# Fitting a helical minibinder to single-stranded DNA-binding protein

The surface this binder covers has a varied landscape: a helix bearing both polar and hydrophobic side chains, neighboring strands, and loops rich in glycine. It belongs to single-stranded DNA-binding protein, which coats and protects exposed DNA during replication and repair.

Target sequence: MMADLNRVTLLGRLGADPEIRSTQGGEKVATFRIATSEQWKDRDSGEKKERTEWHTVVAWGNLALIAEKWLAKGRRVYVEGPQRTRKWQDQAGHDRYSTEVVLSGFGSRLDVIDWPEGQGGGASRGQDEAYGGGNIPPGPSGGNFDDEIPF

The binder is a helical miniprotein of 87 residues.

Starting sequence: SSEEFERRFNELLQGFLRVMALIEGGGDPAEILRLAERGYREVRELARLAEESGDDSEAMQEAMQDLANLERQARVMMAHFRRKVRQ

Predicted complex (target, then binder):
């Protein structure tokens, strides 16, 4: 067993469709961002408060193929993987740092929580106010999904 | 054999990608369920073969991780579509 532990678990919703690219070696990479929100009531004012955190997730290989096919804006997803910070340079030559949850190899997990129920043509929720990053798909009322969630 | 394992693994992955396309396109829930159950059985068989092989290479470890992920997704998929078929 390893002496140290690096494991991030996230349950949230995608803010946009995953970005898919291939490396020069032909391996697929999927990048997406997950929003997680916390809500509470302010003790002093009584106002409802919300805090949203954004997490970048990078999936490699077969998990990238799964992400490409199974994930879309607003889709609820559960992920597990190590957190890594990557250094890169922007076009101006400045060092930039990106902190990502990486899904590859041993210990990585990507589970779709809500299954698409067919692509509704124009009957989508046309008034989707992406308040806090798309937090309003219909609940799975009457479904057994809660009993079978793998996390 | 390693060669047969890889072939079956690749076919399994392609099969799951096709099932996901059917789900996305609003396909027949009964057909989706049958295909998911078939994929689940193959996932379990390949996982058993991998464990029995004793192969601890990085390639096999990665394949076993992929199989574990596919198994969980297949179980969720089957549970969901079993309910839809009963409706």
């Amino acid at each position: 067993m390893m002496a140290d532990l690096n494991r991030v678990t996230l349950l949230g919703r995608l803010g946009a469709d995953p970005e898919i690219r291939s490396t020069q070696g032909g391996e697929k990479v999927a990048t997406f961002r997950i929003a997680t929100s916390e809500q509470w009531k302010d003790r002093d004012s009584g106002e409802k408060k919300e805090r949203t955190e954004w997490h970048t997730v990078v999936a490699w290989g077969n998990l990238a193929l799964i992400a490409e096919k199974w994930l879309a804006k607003g889709r609820r997803v559960y992920v597990e993987g190590p957190q890594r910070t990557r250094k890169w340079q922007d076009q101006a030559g400045h060092d930039r740092y990106s902190t990502e949850v990486v899904l590859s190899g041993f210990g990585s997990r990507l589970d779709v929580i809500d299954w698409p129920e067919g692509q509704g043509g124009g009957a989508s929720r046309g008034q989707d106010e992406a308040y806090g990053g798309g937090n309003i798909p219909p609940g799975p009322s009457g479904g057994n999904f809660d009993d079978e969630i793998p996390f | 054999s390693s060669e047969e394992f890889e072939r079956r693994f690749n076919e399994l992955l392609q099969g799951f990608l096709r099932v996901m396309a059917l789900i996305e396109g609003g396909g027949d829930p009964a057909e989706i369920l049958r295909l998911a159950e078939r994929g689940y059985r193959e996932v379990r068989e390949l996982a058993r073969l991998a464990e029995e092989s004793g192969d601890d290479s990085e390639a096999m470890q990665e394949a076993m991780q992929d199989l574990a992920n596919l198994e969980r997704q297949a179980r969720v998929m089957m549970a969901h579509f079993r309910r839809k078929v009963r409706q």

Each candidate applies one or two mutations to the working design, meaning the best design so far, and is compared with it. All structures and outcomes here are computed, so experiments could tell a different story. The starting design has no reliably modelled position on the target.

## 1. R to V at position 72

Would R to V at position 72 hurt the binder's grip on the target?

Prediction: Yes, it would weaken binding.

This mutation in the binder's third helix replaces a long, positive side chain with a short, branched one that generally suits helices poorly. Neither version docks convincingly, so no contact explains the loss. R72 stays.

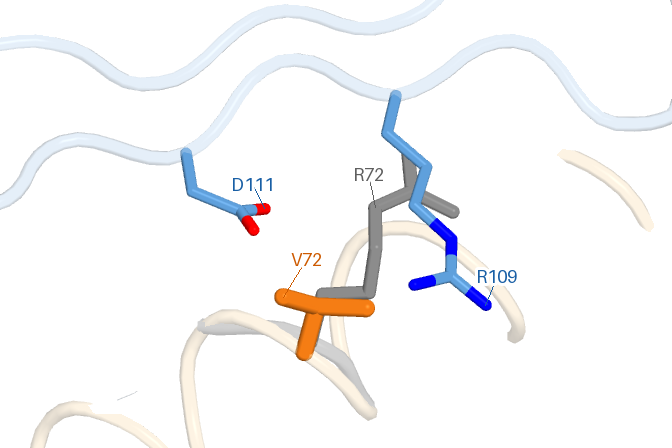
R to V at binder position 72, with the old side chain in gray, the new one in orange, and target R109 and D111 in blue. These views use one predicted model apiece and draw its polar contacts as dashes; the text counts only contacts that most of the models share.

## 2. R to A at position 72

Does R to A at position 72 weaken or strengthen binding?

Prediction: It weakens binding.

Alanine is comfortable in helices, so poor helix formation is unlikely to explain both losses at this position. Arginine's charge or reach may matter, though there is still no dependable pose to check. The working design is unchanged.

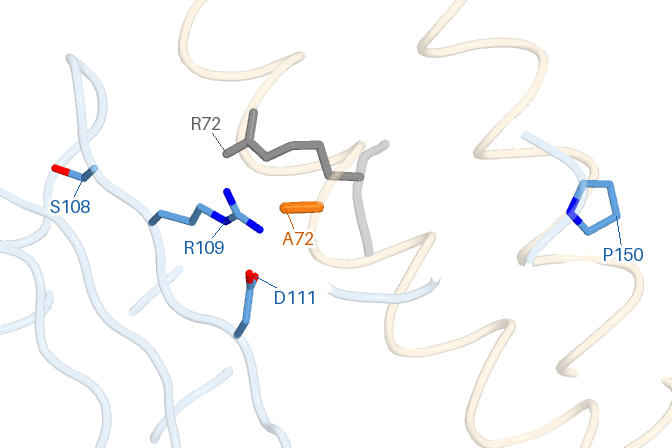
R to A at binder position 72, with target S108, R109, D111 and P150.

## 3. R to K at position 83, K to I at position 84

Are R to K at position 83 and K to I at position 84 tolerated without loss of affinity?

Prediction: Yes, affinity stays about the same.

Both sit near the end of the third helix. The first keeps a positive charge, while the second trades one for a hydrophobic group. The binder's placement remains uncertain, and neither mutation is kept.

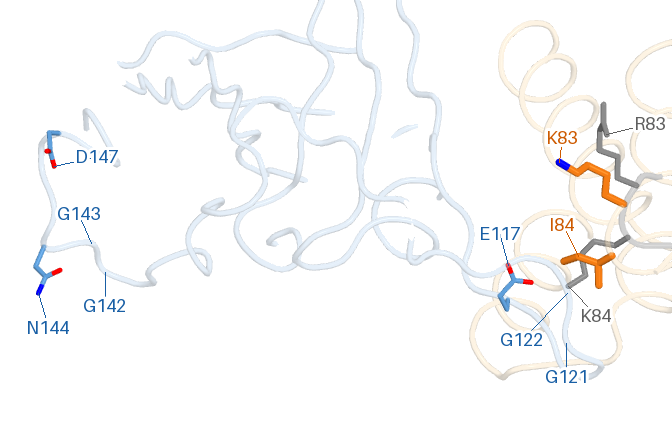
R to K at binder position 83 and K to I at position 84, with target residues including E117, N144 and D147.

## 4. Q to A at position 65, V to L at position 76

Is Q to A at position 65, with V to L at position 76, a gain, a loss or neutral for binding?

Prediction: A large gain.

The binder now takes a well-defined pose, with both third-helix positions touching the target. Binder A65 rests against the target's G105 and F106 loop, and binder L76 meets target W115.

Leucine reaches farther than valine and favors helices more, which may help it cover an aromatic ring, while alanine offers the loop a compact nonpolar surface. Because they arrive together, neither can claim the credit. This candidate becomes the working design.

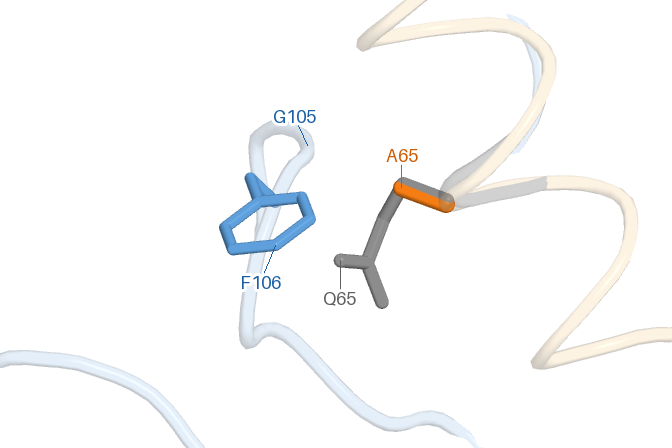
Q to A at binder position 65, with target G105 and F106 and the old binder overlaid on the new pose.

## 5. E to D at position 24, R to E at position 38

How does a candidate with E to D at position 24 and R to E at position 38 compare with the working design?

Prediction: It binds about as tightly.

On the binder's first helix, the shorter D24 keeps the salt bridge to target R75 but no longer touches target P116. On the second helix, reversing the charge at position 38 removes packing and a hydrogen bond with target F151. The binder shifts, and its E11, L12 and R18 also let go of the target's tail.

So little predicted effect suggests that these tail contacts contribute little. Neither mutation is carried forward.

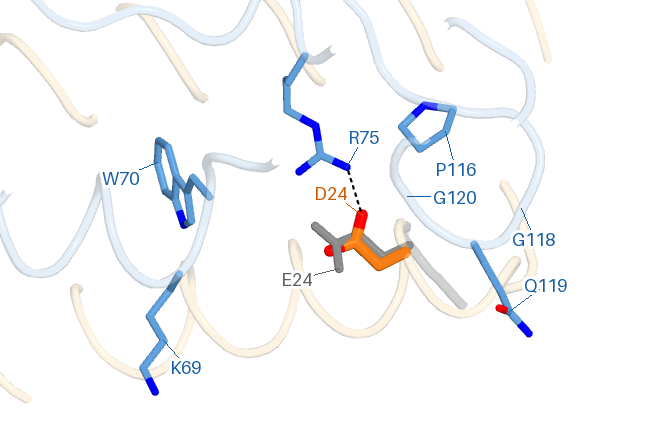
E to D at binder position 24, with target residues including K69, W70, R75 and P116.

## 6. N to Q at position 69

Is the effect of N to Q at position 69 on affinity positive, negative or null?

Prediction: Negative.

Binder N69, in the third helix, lies against target L63 and hydrogen bonds to the target backbone at S108 and L110. Glutamine carries the same amide one carbon farther out. It adds packing with L110 and keeps that hydrogen bond, but loses the one to S108. Binder R18 and E42 also lose contacts with the target's tail.

Backbone hydrogen bonds demand precise geometry, and asparagine's length appears to fit better. N69 stays.

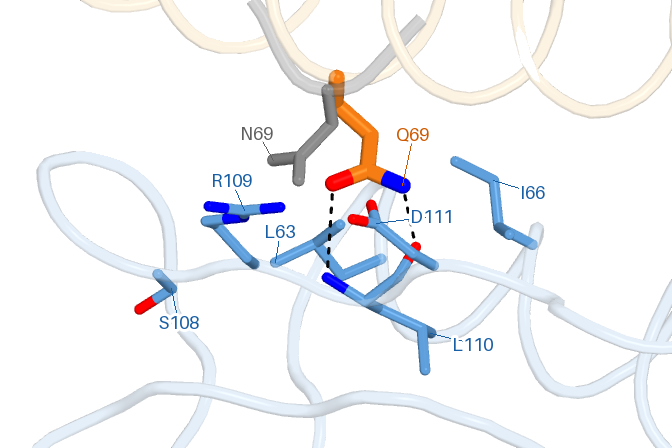
N to Q at binder position 69, with target residues including L63, S108 and L110.

## 7. D to N at position 66

Would D to N at position 66 loosen the binder's hold?

Prediction: Yes, it would weaken binding greatly.

D66, on the binder's third helix, hydrogen bonds to target N62. Asparagine still touches that residue but makes no such bond. The pose moves, separating binder L13 from target I66 and binder E42 from target F151.

The two side chains are nearly the same size, so the likely difference is aspartate's charged carboxylate, a stronger hydrogen bond acceptor. D66 stays.

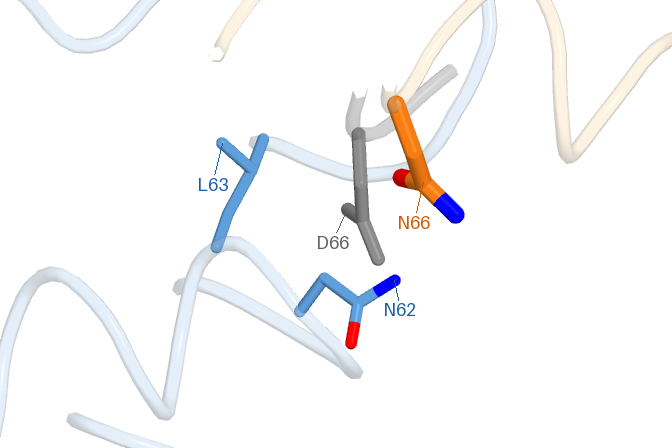
D to N at binder position 66, with target N62 and L63.

## 8. A to Y at position 65

Does A to Y at position 65 weaken or strengthen binding?

Prediction: Neither; binding holds roughly steady.

Tyrosine keeps alanine's contacts with target G105 and F106 and extends to G107, while binder F9 picks up target N62. There is evidently room for a large ring beside this loop, but extra bulk alone seems to earn little. The working design keeps A65.

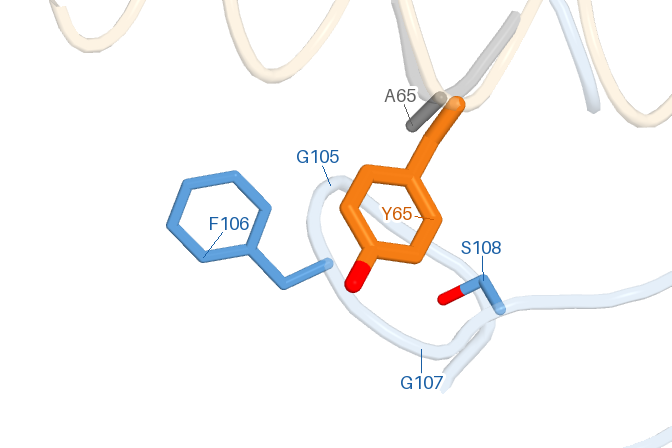
A to Y at binder position 65, with target G105, F106, G107 and S108.

## 9. Q to R at position 73

Is Q to R at position 73 tolerated without loss of affinity?

Prediction: No, affinity falls sharply.

Binder Q73 extends from the third helix to nestle against target W70, V112 and W115. With arginine, the binder no longer has a reliable pose. A longer, charged side chain may be hard to accommodate in this largely hydrophobic patch. Q73 stays.

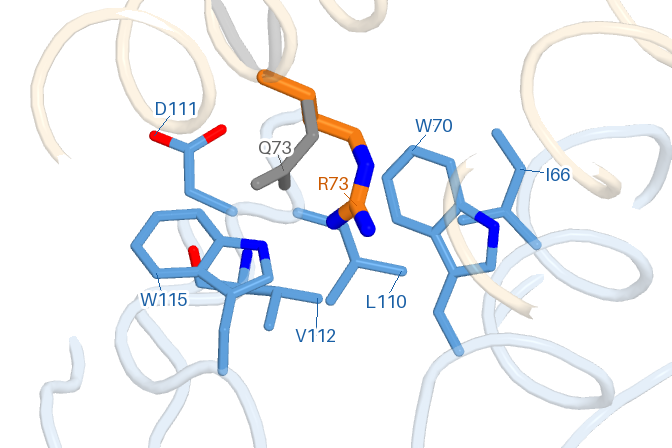
Q to R at binder position 73, overlaid on the earlier pose, with target residues including W70, V112 and W115.

## 10. F to W at position 16, Q to S at position 73

Do F to W at position 16 and Q to S at position 73 add up to a gain, a loss or no change in binding?

Prediction: A large loss.

In the working design, first-helix F16 touches target W70 and F151, so both mutated positions border W70. The candidate has no trustworthy placement. A larger ring could crowd the site, or the small serine could leave a gap, but the pair cannot separate these possibilities. Both mutations are dropped.

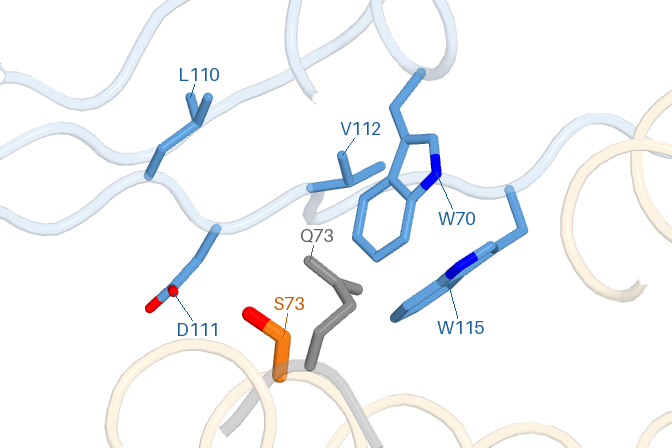
Q to S at binder position 73, overlaid on the earlier pose, with target residues including W70, V112 and W115.

## 11. A to N at position 65

How does the candidate with A to N at position 65 bind compared with the working design?

Prediction: It binds more tightly.

Asparagine preserves the packing against target G105 and F106 and adds hydrogen bonds to the target backbone at G105, G107 and S108. Glycine leaves a loop's backbone accessible, and an amide can both donate and accept hydrogen bonds. That probably explains why asparagine helps where tyrosine's bulk does not. N65 joins the working design.

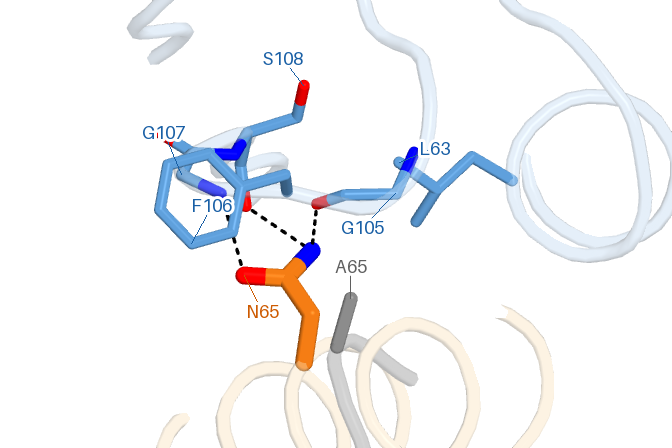
A to N at binder position 65, with target L63 and the loop from G105 to S108.

## 12. Q to R at position 73, alongside N65

With binder N65 in place, is the effect of Q to R at position 73 on affinity positive, negative or null?

Prediction: Strongly negative.

Binder Q73 now hydrogen bonds to the backbone of target V112, besides lying against that residue and target W70 and W115. Arginine again leaves the binder without a clear placement, so the improved loop contact apparently cannot compensate. Q73 stays.

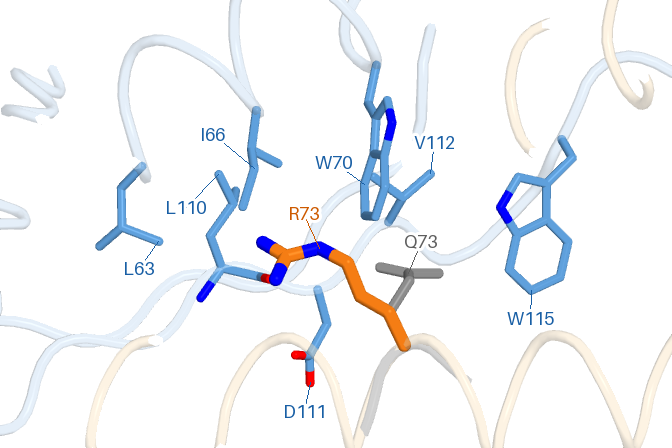
Q to R at binder position 73, overlaid on the earlier pose, with target residues including L63, W70, V112 and W115.

## 13. F to M at position 16, M to W at position 77

Would F to M at position 16 and M to W at position 77 hurt the binder's grip?

Prediction: No, they would improve it greatly.

Binder W77, on the third helix, contacts target W70 and W115 as methionine did, but with a broad aromatic face. Binder M16 keeps phenylalanine's contact with W70. The pose shifts, and the backbones of binder M16 and L17 now hydrogen bond to W70, although L17 stops packing against it. Binder M20 reaches target V112, and binder I23 reaches target E117.

A flexible side chain on one helix and a larger ring on another may seat the binder better around the target's tryptophans. The credit belongs to the pair, and both enter the working design.

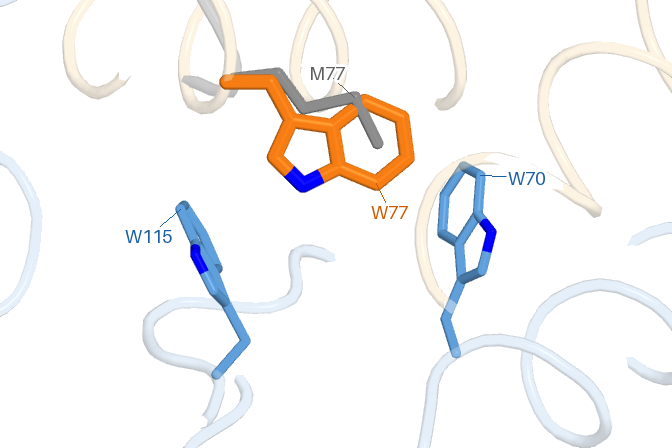
M to W at binder position 77, with target W70 and W115 and the old binder overlaid on the new pose.

## 14. Y to H at position 40, W to M at position 77

Do Y to H at position 40 and W to M at position 77 weaken or strengthen binding?

Prediction: They weaken it.

Binder Y40, on the second helix, only grazes target F151, and histidine makes no lasting contact. Binder M77 still meets target W70 and W115, but the pose moves. The contacts just gained by binder L17, M20 and I23 disappear. Instead, L17 leans on target W70 again, and binder I23 and E24 touch target P116.

This reversal with M16 still present suggests that W77 supports the newer pose, though position 40 may share in the loss. Neither mutation is kept.

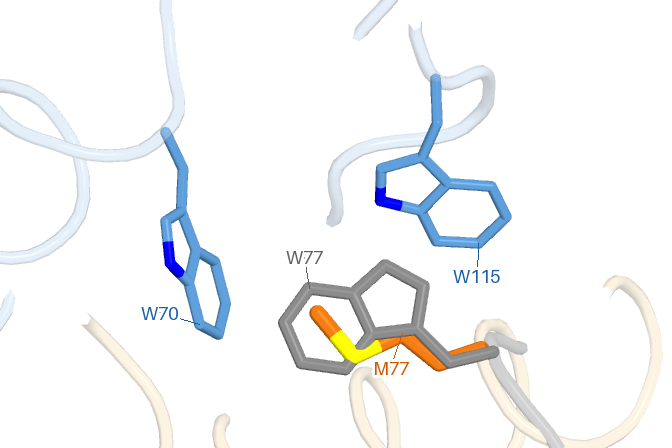
W to M at binder position 77, with target W70 and W115.

## 15. Y to L at position 40, N to Q at position 69

Are Y to L at position 40 and N to Q at position 69 tolerated without loss of affinity?

Prediction: No, affinity drops.

Binder L40 gives up the faint touch on target F151. Binder Q69 again gains packing with target L110 while losing the hydrogen bond to target S108. Since glutamine alone is unfavorable in candidate 6, it is the likelier cause, although leucine's own effect is unknown. The working design is unchanged.

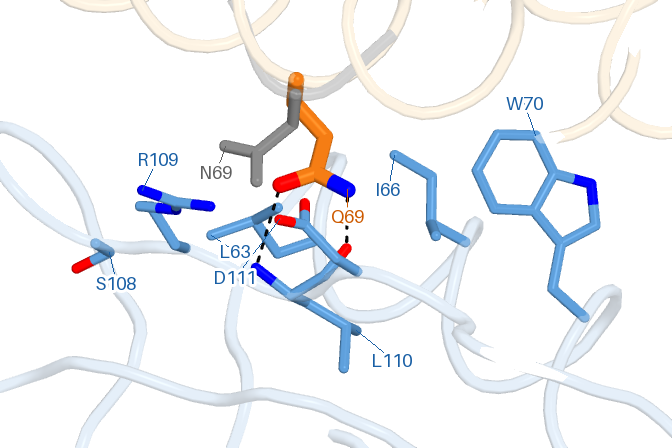
N to Q at binder position 69, with target residues including L63, W70, S108 and L110.

## 16. N to E at position 65, M to L at position 78

Is N to E at position 65, with M to L at position 78, a gain, a loss or neutral for binding?

Prediction: A loss.

Binder E65 still touches target F106 and bonds to the backbone of target G107, but loses asparagine's links to G105 and S108. Glutamate is longer and, when charged, has no side-chain hydrogen to donate. Binder position 78, also on the third helix, makes no persistent target contact in either form. The loop therefore offers the more plausible explanation, though neither mutation is tested alone. Both are discarded.

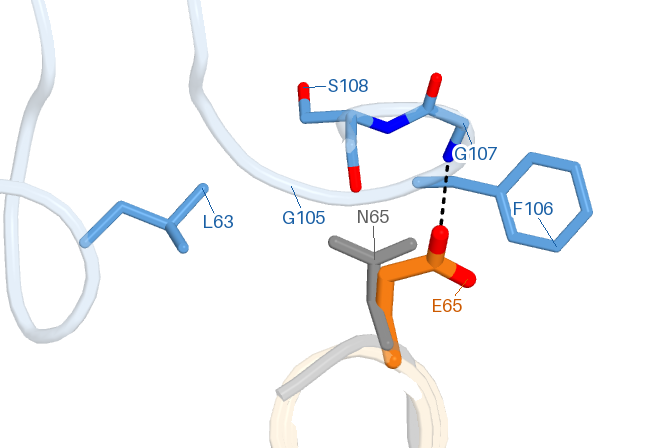
N to E at binder position 65, with target L63 and the loop from G105 to S108.

## What this target wants from a binder

Candidate 13 is the best design overall, with far stronger predicted binding than the start. It carries F to M at position 16, Q to N at position 65, V to L at position 76 and M to W at position 77.

Final sequence: SSEEFERRFNELLQGMLRVMALIEGGGDPAEILRLAERGYREVRELARLAEESGDDSEAMQEAMNDLANLERQARLWMAHFRRKVRQ

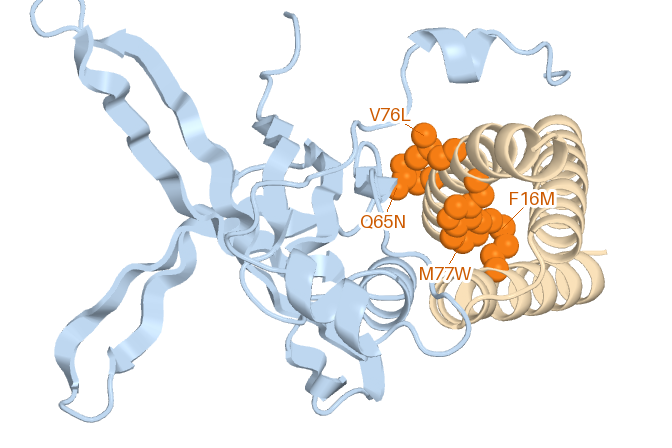
The final complex, with the target in pale blue, the binder in pale orange, and side chains that differ from the start as orange spheres.

The predictions favor an interface carried by the binder's first and third helices, with short polar side chains at one end. Asparagines at binder positions 65 and 69 bond to the target backbone between G105 and L110, and aspartate at position 66 pairs with target N62. Arginine is preferred at position 72, plausibly because of its salt bridge to target D111 in the final model, despite the positive target R109 nearby.

Around target W70, V112 and W115, the predictions favor uncharged glutamine at binder position 73 amid hydrophobic neighbors, including the M16 and W77 pair and M20. Binder L13 and L17 cover the target helix around I66, and binder L76 ends up against target F145. At the rim, binder E24 and K84 form salt bridges with target R75 and E117, although candidates that alter these binder positions fare about the same.

The predictions argue against lengthening binder N69, neutralizing D66, shrinking R72 to valine or alanine, or placing arginine at position 73. Paired mutations also cast doubt on serine at position 73 and glutamate at position 65. Extra bulk at the glycine-rich loop seems to offer little. What the predictions reward is a short amide matched to that exposed backbone, along with close packing around the target's tryptophans.